Side-chain changes in a minibinder for a DUF2218 domain-containing protein

The binder covers a surface of strands and adjoining loops on a DUF2218 domain-containing protein from Actinomycetaceae. Structures and binding outcomes alike are computed predictions, with no measurements behind them.

Target sequence: MESVATVTTSRAARYGKQLAAHMGRRISASWDGESGSLEFSDSCAVGLHASDEALTMSLKCPSDEIGHFESVIGRHLARFGAREALTVCWIRDDGSEGTTQGPFTPESKPAG

Starting binder, 70 residues: GVERLAEELRRVFRAAGVMRQYPVILKALKRKKFAELAPAEYERARNAPGASPRRIAYAILVLYLRYLSQ

The predicted pose of the binder on its target:
């Protein structure tokens, strides 16, 4: 199954690099400045592509796991972009309902 | 025209529950290269077996990804 999310931001390359660096502590990850990939398993990977206007993510994953990895990727990205109120909406190739992550409230200082 | 397609895609993205992604498509439709490709992809997707609003929205967003990669 395939799922795509396109996130409008002028900081797409920054978020793509940040996502690859964060995940790369646990899994095989690559980032070349505009494109990258995260390989969660032999059957589950996401391709990343940054432009001046958007970060686009293309997830290929078994149907029984795709919602989990949509959530993992989407929550991390939405948290990185909380100050922009980033929302990540996934759309699936088979027409089943994709998941949504974010927006998160930007972290405020506790008690001042 | 492009305005008519934009209105049809707005309805599709709303029915698919993915209106947050519609503004990027509307902006892309103002670009000549995407505007030239989008009508044919829309017709293909809506005439495909098992077409649905989500499947049409998927097809348009994949076209958008290809457009960004060029």
């Amino acid at each position: 199954m395939e799922s795509v999310a396109t996130v409008t931001t002028s900081r797409a390359a920054r978020y793509g690099k940040q996502l690859a660096a964060h995940m790369g502590r646990r899994i095989s990850a690559s980032w070349d400045g505009e494109s990258g990939s995260l390989e969660f398993s032999d059957s589950c990977a996401v391709g990343l592509h940054a432009s001046d206007e958007a970060l686009t993510m293309s997830l290929k994953c078994p149907s029984d796991e795709i919602g989990h990895f949509e959530s993992v990727i989407g929550r991390h990205l939405a948290r990185f972009g909380a100050r922009e109120a980033l929302t990540v909406c996934w759309i699936r190739d088979d027409g089943s309902e994709g998941t949504t992550q974010g927006p998160f409230t930007p972290e405020s200082k506790p008690a001042g | 025209g492009v305005e008519r397609l934009a209105e049809e895609l707005r309805r599709v993205f709303r029915a698919a529950g993915v209106m947050r992604q519609y503004p990027v498509i509307l902006k892309a439709l103002k670009r000549k290269k995407f505007a030239e490709l989008a009508p044919a992809e829309y017709e293909r997707a809506r005439n495909a077996p098992g077409a649905s609003p989500r499947r049409i929205a998927y097809a348009i967003l994949v076209l958008y990804l290809r457009y960004l990669s060029q």

Binder helix 2 lies against target Glu53, Thr87, Cys89 and Ile91. Helix 4 reaches from target Ser51 and Thr56, across Glu2, Val4 and Thr6, to the stretch from Ile91 to Glu97. Each mutant is built on and compared with the parent, meaning the best design so far.

With serine in place of Arg20 in helix 2, the mutant seems, by prediction, to bind about as strongly as the parent. Arginine rests against target Thr87 and Cys89, whereas serine only grazes Thr8 and Cys89. The long side chain appears to contribute little, and the parent stays.

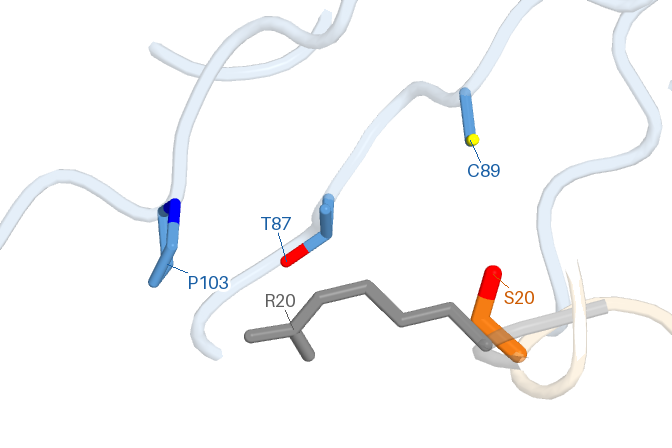
Serine in place of Arg20 near target Thr87, Cys89 and Pro103, with the old side chain gray, the new one orange and target residues blue. In every panel, a dashed line is a polar contact in that particular model; only those that persist from model to model count as bonds in the text.

Introducing leucine in place of Arg20, proline in place of Arg54, methionine in place of Leu61 and phenylalanine in place of Leu65 greatly loosens the predicted grip. No reliable pose emerges. Proline could distort helix 4 and cannot reproduce the hydrogen bond from Arg54 to the backbone of target Gly95, but the changes cannot be judged separately.

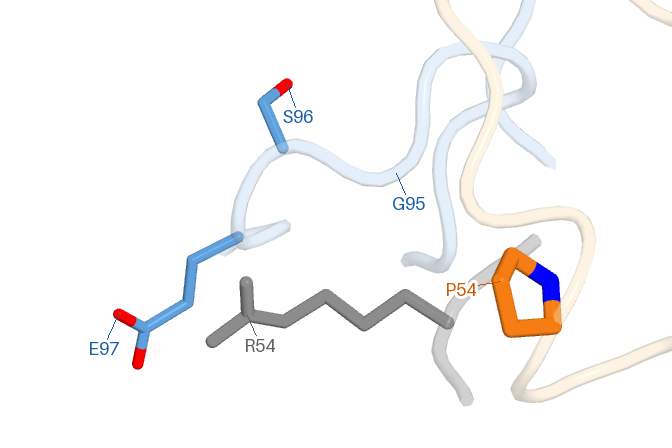
Proline in place of Arg54, laid onto the parent's pose, with target Gly95, Ser96 and Glu97.

With tyrosine in place of Gln21 in helix 2, the binder is expected to bind about as tightly. Both side chains hydrogen-bond to the backbone of target Cys89, and the ring trades contact with Ile91 for contact with Ala5, Thr6 and Cys89. The exchange appears even, and glutamine stays.

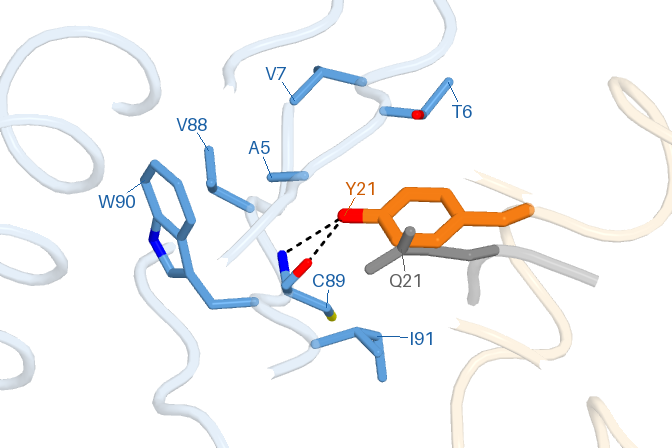
Tyrosine in place of Gln21, with target residues including Ala5, Thr6, Cys89 and Ile91.

The prediction for phenylalanine in place of Leu68, near the end of helix 4, is impaired binding. Leucine lies against target Ser51, while the mutant cannot be placed with confidence. A rigid aromatic ring may be too bulky beside this small polar residue.

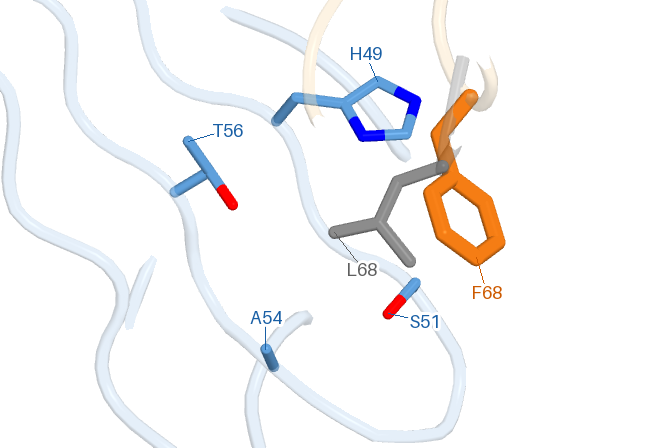
Phenylalanine in place of Leu68, with target His49, Ser51, Ala54 and Thr56.

A mutant with phenylalanine in place of Val24 in helix 2 is predicted to bind less strongly than the parent. Valine only brushes target Thr6 and Thr8, and the mutant's pose is uncertain. That light contact need not mean there is room for a ring.

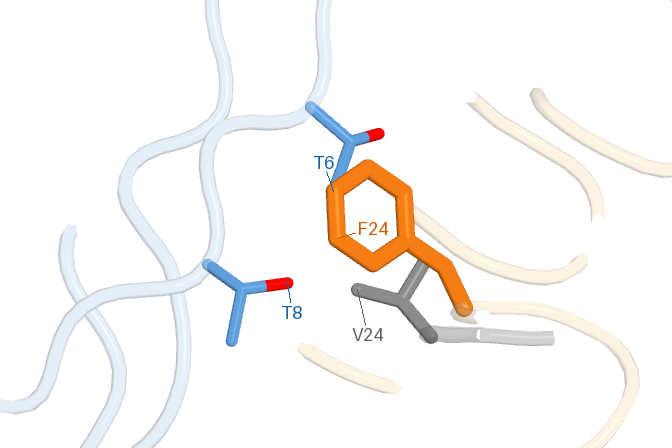
Phenylalanine in place of Val24, with target Thr6 and Thr8.

Putting asparagine in place of Leu61 in helix 4 improves the predicted grip. Leucine touches target Ile91, whereas the asparagine amide hydrogen-bonds to Thr6, suggesting that a compact polar group suits this spot. The gain comes despite the loss of the salt bridge between binder Arg31 and target Glu53. This mutant becomes the parent.

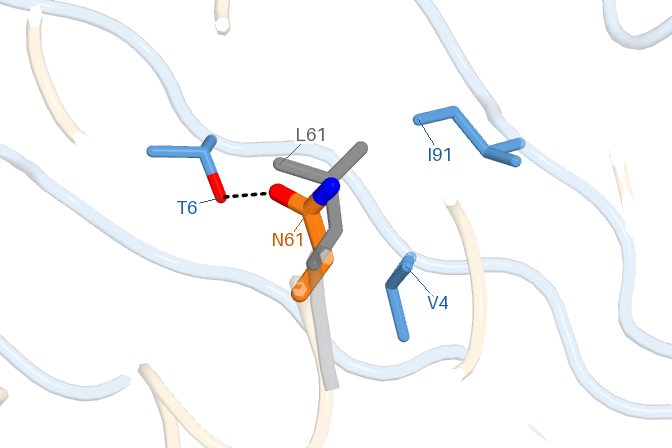
Asparagine in place of Leu61, with target Val4, Thr6 and Ile91.

With glycine in place of Lys27, glutamate in place of Ala57 and phenylalanine in place of both Asn61 and Tyr64, the binder is expected to bind far less tightly. It has no dependable pose. The changes remove the groups that form a salt bridge with target Glu53 and hydrogen bonds with Thr6 and Ser51, and they put a charge beside the hydrophobic Ile91. Any of these could contribute.

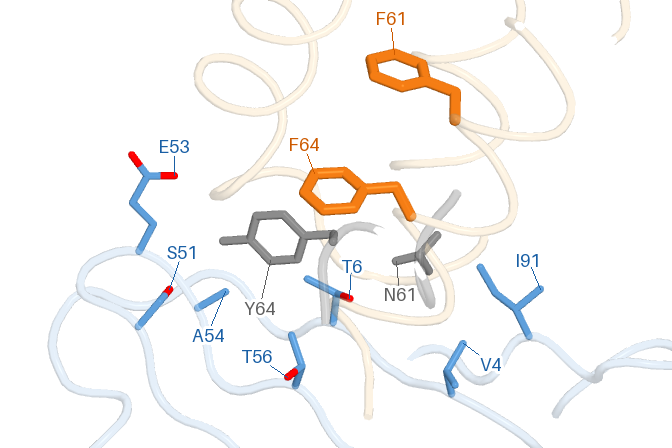
Phenylalanine in place of Tyr64 and Asn61, laid onto the parent's pose, with target residues including Thr6, Ser51 and Ile91.

For isoleucine in place of Ala57 in helix 4, the computed result is severely impaired binding. Alanine sits against target Ile91, and the mutant yields no trustworthy pose. The larger, branched side chain may be hard to fit among this parent's neighboring residues.

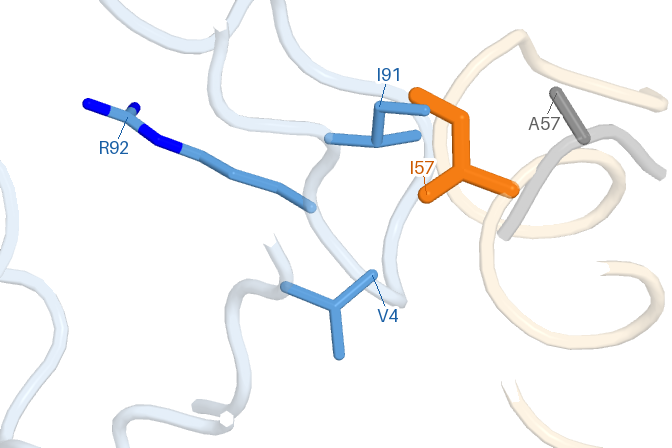
Isoleucine in place of Ala57, laid onto the parent's pose, with target Val4, Ile91 and Arg92.

Tested alone, phenylalanine in place of Asn61 gives a mutant predicted to bind far less strongly. The ring touches target Val4, Ala5, Thr6 and Ile91, but the hydrogen bond to Thr6 is gone. Binder Val24 also parts from target Thr6 and Thr8, and binder Ala57 from Ile91. Although binder Leu65 now reaches target Val4, the ring seems to make its contacts at its neighbors' expense.

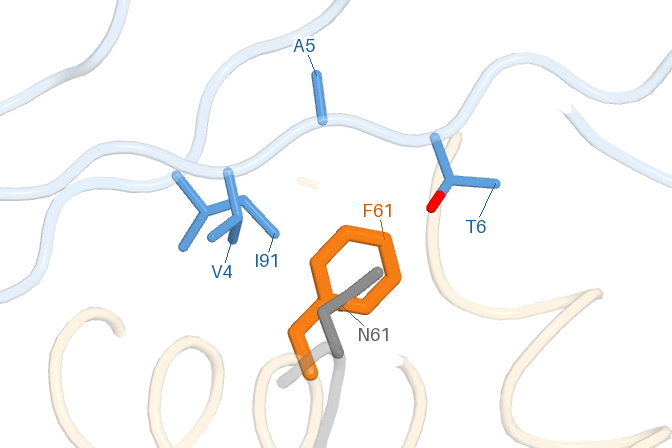
Phenylalanine in place of Asn61, with target Val4, Ala5, Thr6 and Ile91.

Placing arginine in place of Tyr58 in helix 4 sharply weakens the modelled grip. Tyrosine hydrogen-bonds to target Glu2 and nestles among Glu2, Val4, Ile91, Arg92 and Asp93, while the mutant has no convincing pose. Despite the nearby acids, a flexible positive side chain appears to be a poor substitute for the ring.

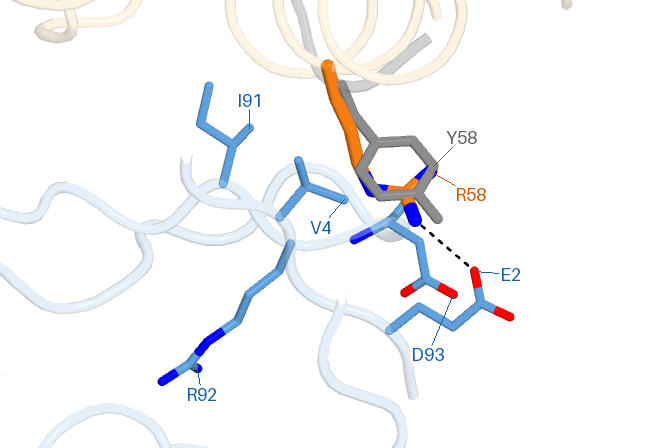
Arginine in place of Tyr58, with target Glu2, Val4, Ile91, Arg92 and Asp93.

With glutamate in place of Arg54 in helix 4, much weaker binding is expected. Arginine hydrogen-bonds to the backbone of target Gly95 and forms a salt bridge with Glu97. Glutamate merely touches Gly95, and its charge probably repels this acidic loop. Binder Tyr58 also loses its packing against target Glu2, and the return of the bridge from binder Arg31 to target Glu53 does not compensate.

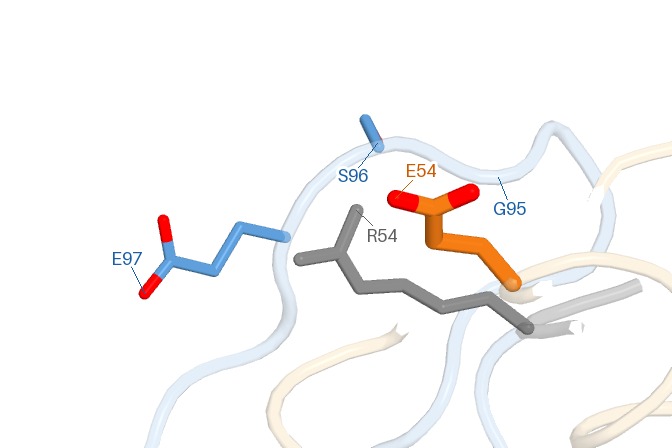
Glutamate in place of Arg54, with target Gly95, Ser96 and Glu97.

The prediction for aspartate in place of Tyr58 is greatly impaired binding. The binder adopts a different pose, in which aspartate just skims target Phe40 and Ser41. A short acid probably cannot cover target Val4 and Ile91 as the ring does, and would face like charges at Glu2 and Asp93.

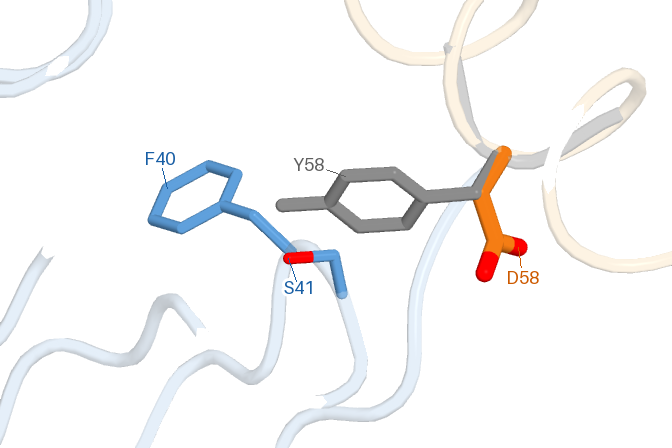
Aspartate in place of Tyr58, with the parent laid onto the mutant's pose, near target Phe40 and Ser41.

A mutant with threonine in place of Leu68 is predicted to bind far more strongly than the parent. In this parent the leucine has no stable contact, whereas threonine meets target Ser51 and hydrogen-bonds to His49 through its own backbone. Binder Tyr58, Tyr64 and Leu65 gain contact with target Ser3, Ala54 and His49, respectively, while binder Val24 leaves Thr6. The smaller side chain may let helix 4 settle closer, which also fits the phenylalanine result here. This mutant becomes the parent.

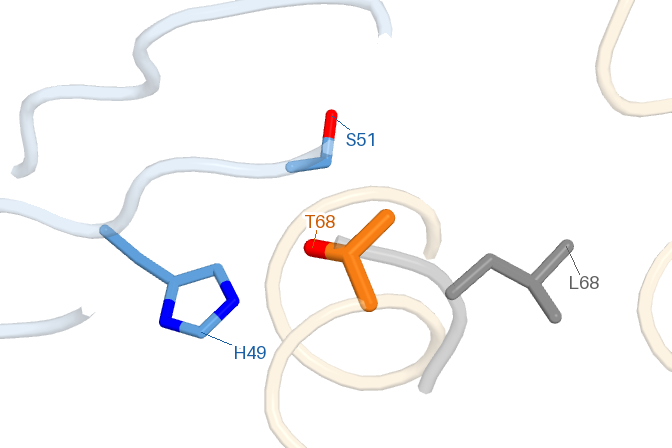
Threonine in place of Leu68, with target His49 and Ser51.

Combining glutamine in place of Arg55, serine in place of Ala57, alanine in place of Tyr58 and aspartate in place of Leu65 greatly loosens the predicted grip. No pose is well supported. In the parent, Arg55 hydrogen-bonds to the backbone of target Asp94, Ala57 meets Ile91, and Leu65 lies against His49 and Thr56. Losing the ring at binder position 58 is a plausible cause, though the other changes may share in it.

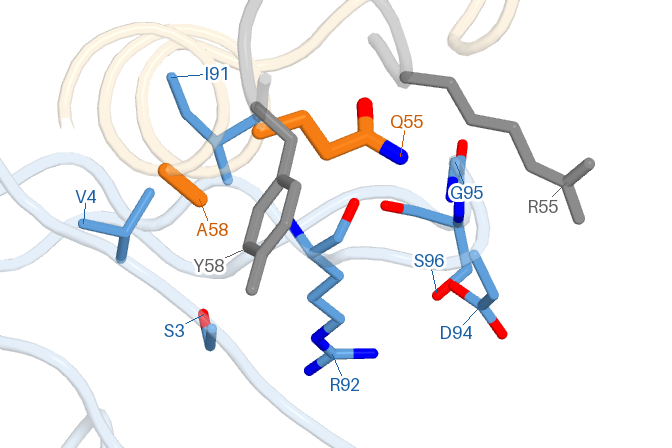
Alanine in place of Tyr58 and glutamine in place of Arg55, laid onto the parent's pose, with target residues including Val4, Ile91 and Asp94.

With glutamine in place of Arg20, the binder is expected to bind about as tightly. Either residue rests against target Thr87, and the lost contacts of binder Gln21 with target Ile91 and binder Tyr58 with target Ser3 carry no evident cost. As with serine, the charge seems dispensable, and the parent stays.

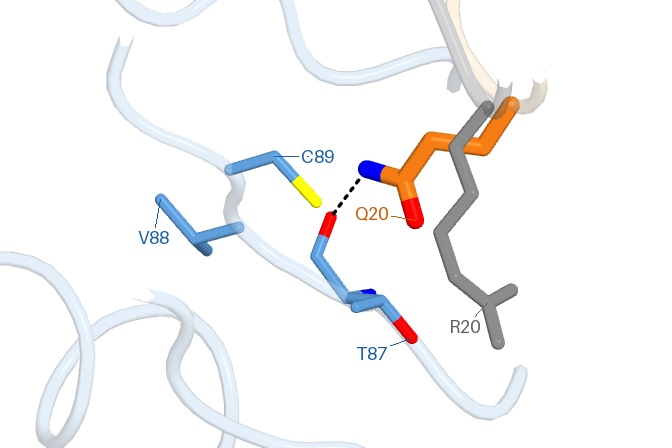
Glutamine in place of Arg20, with target Thr87, Val88 and Cys89.

For valine in place of Ala16, alanine in place of Pro39, isoleucine in place of Ala57 and phenylalanine in place of Tyr58, the computed result is improved binding. Val16 in helix 1 grazes target Ile91, and position 39 in helix 3 has no lasting contact before or after. Ile57 lies against target Ile91, while Phe58 keeps most of the tyrosine's packing without its hydrogen bond to Glu2. Binder Val18 and Gln21 lose contact with target Ile91, and binder Arg54 loses its hydrogen bond to Gly95.

Ile57 alone is strongly unfavorable in an earlier parent, so its effect appears to depend on its surroundings. The contacts do not clearly explain the gain, and no single change can be credited. All four pass into the new parent.

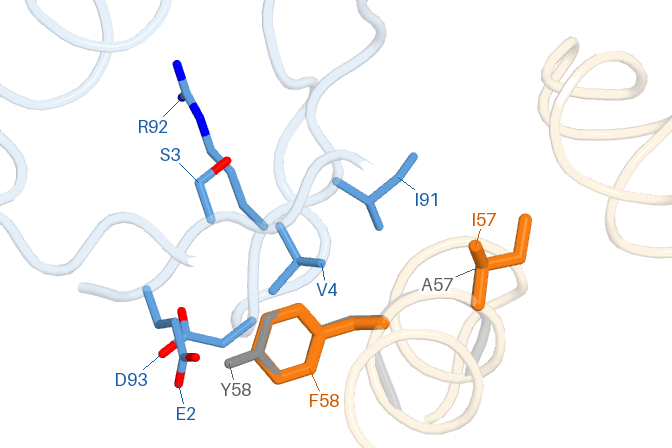
Phenylalanine in place of Tyr58 and isoleucine in place of Ala57, with target residues including Glu2, Val4 and Ile91.

A mutant with phenylalanine in place of Tyr67 in helix 4 is predicted to bind about as strongly as the parent. Neither ring makes sustained contact with the target, so the hydroxyl presumably has little to contribute. Tyrosine stays.

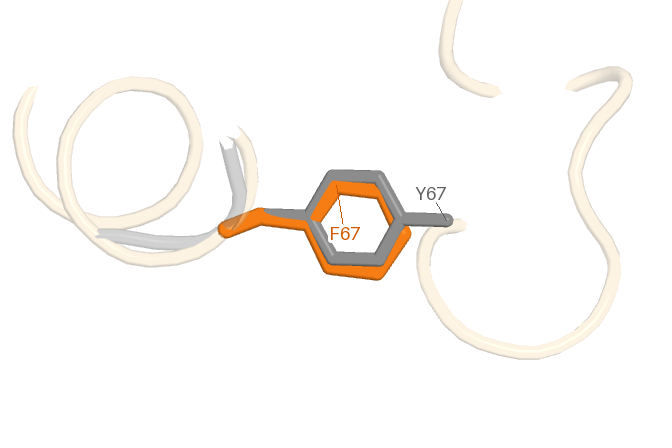
Phenylalanine in place of Tyr67, with no target residue close enough to be drawn.

Putting lysine in place of Val62 in helix 4 leaves the predicted grip essentially unchanged. Valine hardly reaches target Glu2 and Val4, whereas lysine lies against both and forms a salt bridge with Glu2. The cost of ordering a flexible side chain and displacing water may offset this pairing, and valine stays.

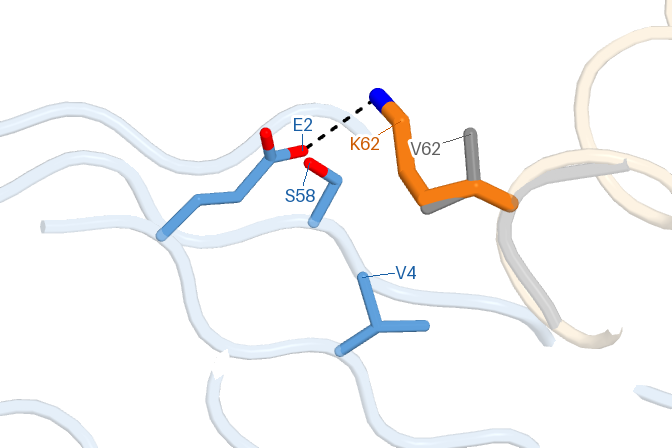
Lysine in place of Val62, with target Glu2, Val4 and Ser58.

With alanine in place of Arg20, asparagine in place of Phe58, leucine in place of Asn61 and phenylalanine in place of Tyr64, the binder is expected to bind far less tightly. Ala20 keeps a backbone hydrogen bond to target Thr8 but loses Thr87. Asn58 hydrogen-bonds to the backbone of target Glu2 and Ile91, though it no longer packs against them. Leu61 meets target Val4, which the parent's asparagine only brushes, and Phe64 cannot hydrogen-bond to Ser51. Binder Val18, Gln21 and Val62 gain contacts, while Val24 and Lys27 lose some. The outcome fits a need for a ring at position 58 but does not isolate it.

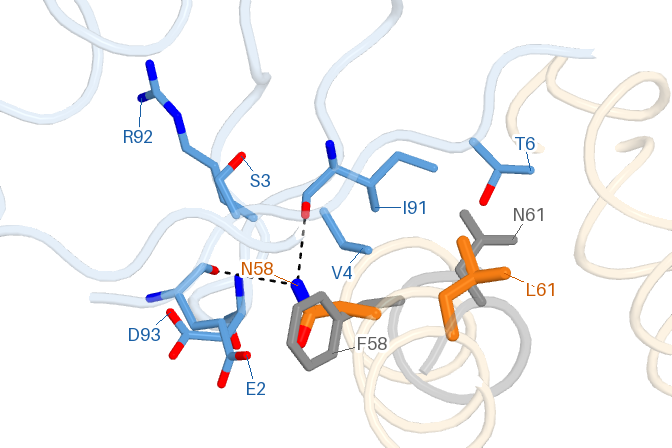
Asparagine in place of Phe58 and leucine in place of Asn61, with target residues including Glu2, Val4, Thr6 and Ile91.

The best design overall is thus the parent carrying Val16, Ala39, Ile57, Phe58, Asn61 and Thr68. It is predicted to bind far more strongly than the starting binder, and its interface is modelled with confidence.

Final binder: GVERLAEELRRVFRAVGVMRQYPVILKALKRKKFAELAAAEYERARNAPGASPRRIIFAINVLYLRYTSQ

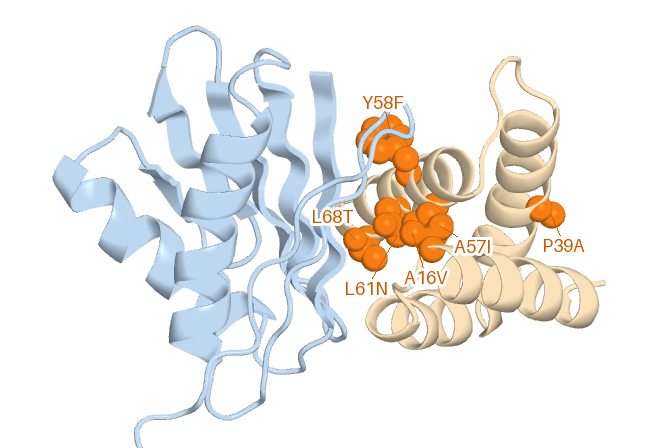
The final complex, with the target pale blue, the binder pale orange and side chains that differ from the start as orange spheres.

The predictions favor a binder anchored by helix 4, with an aromatic ring at position 58, tyrosine or phenylalanine, over target Val4 and Ile91. They favor arginine at 54 beside the target's acidic loop and threonine at 68 beside target His49 and Ser51. Asparagine is preferred at 61, although its hydrogen bond to target Thr6 does not persist in the final model. Position 57 meets target Ile91 with alanine or, only in the combination tested, isoleucine.

Binder Gln21, Val24, Lys27, Arg55, Tyr64 and Leu65 supply further contacts, though the last four are never varied alone. Positions 20, 21, 62 and 67 tolerate the single changes tried, and added contacts there bring no predicted gain. The predictions argue against a charge at 58, an acid at 54, and phenylalanine at 24, 61 or 68, where this target appears to prefer compact side chains.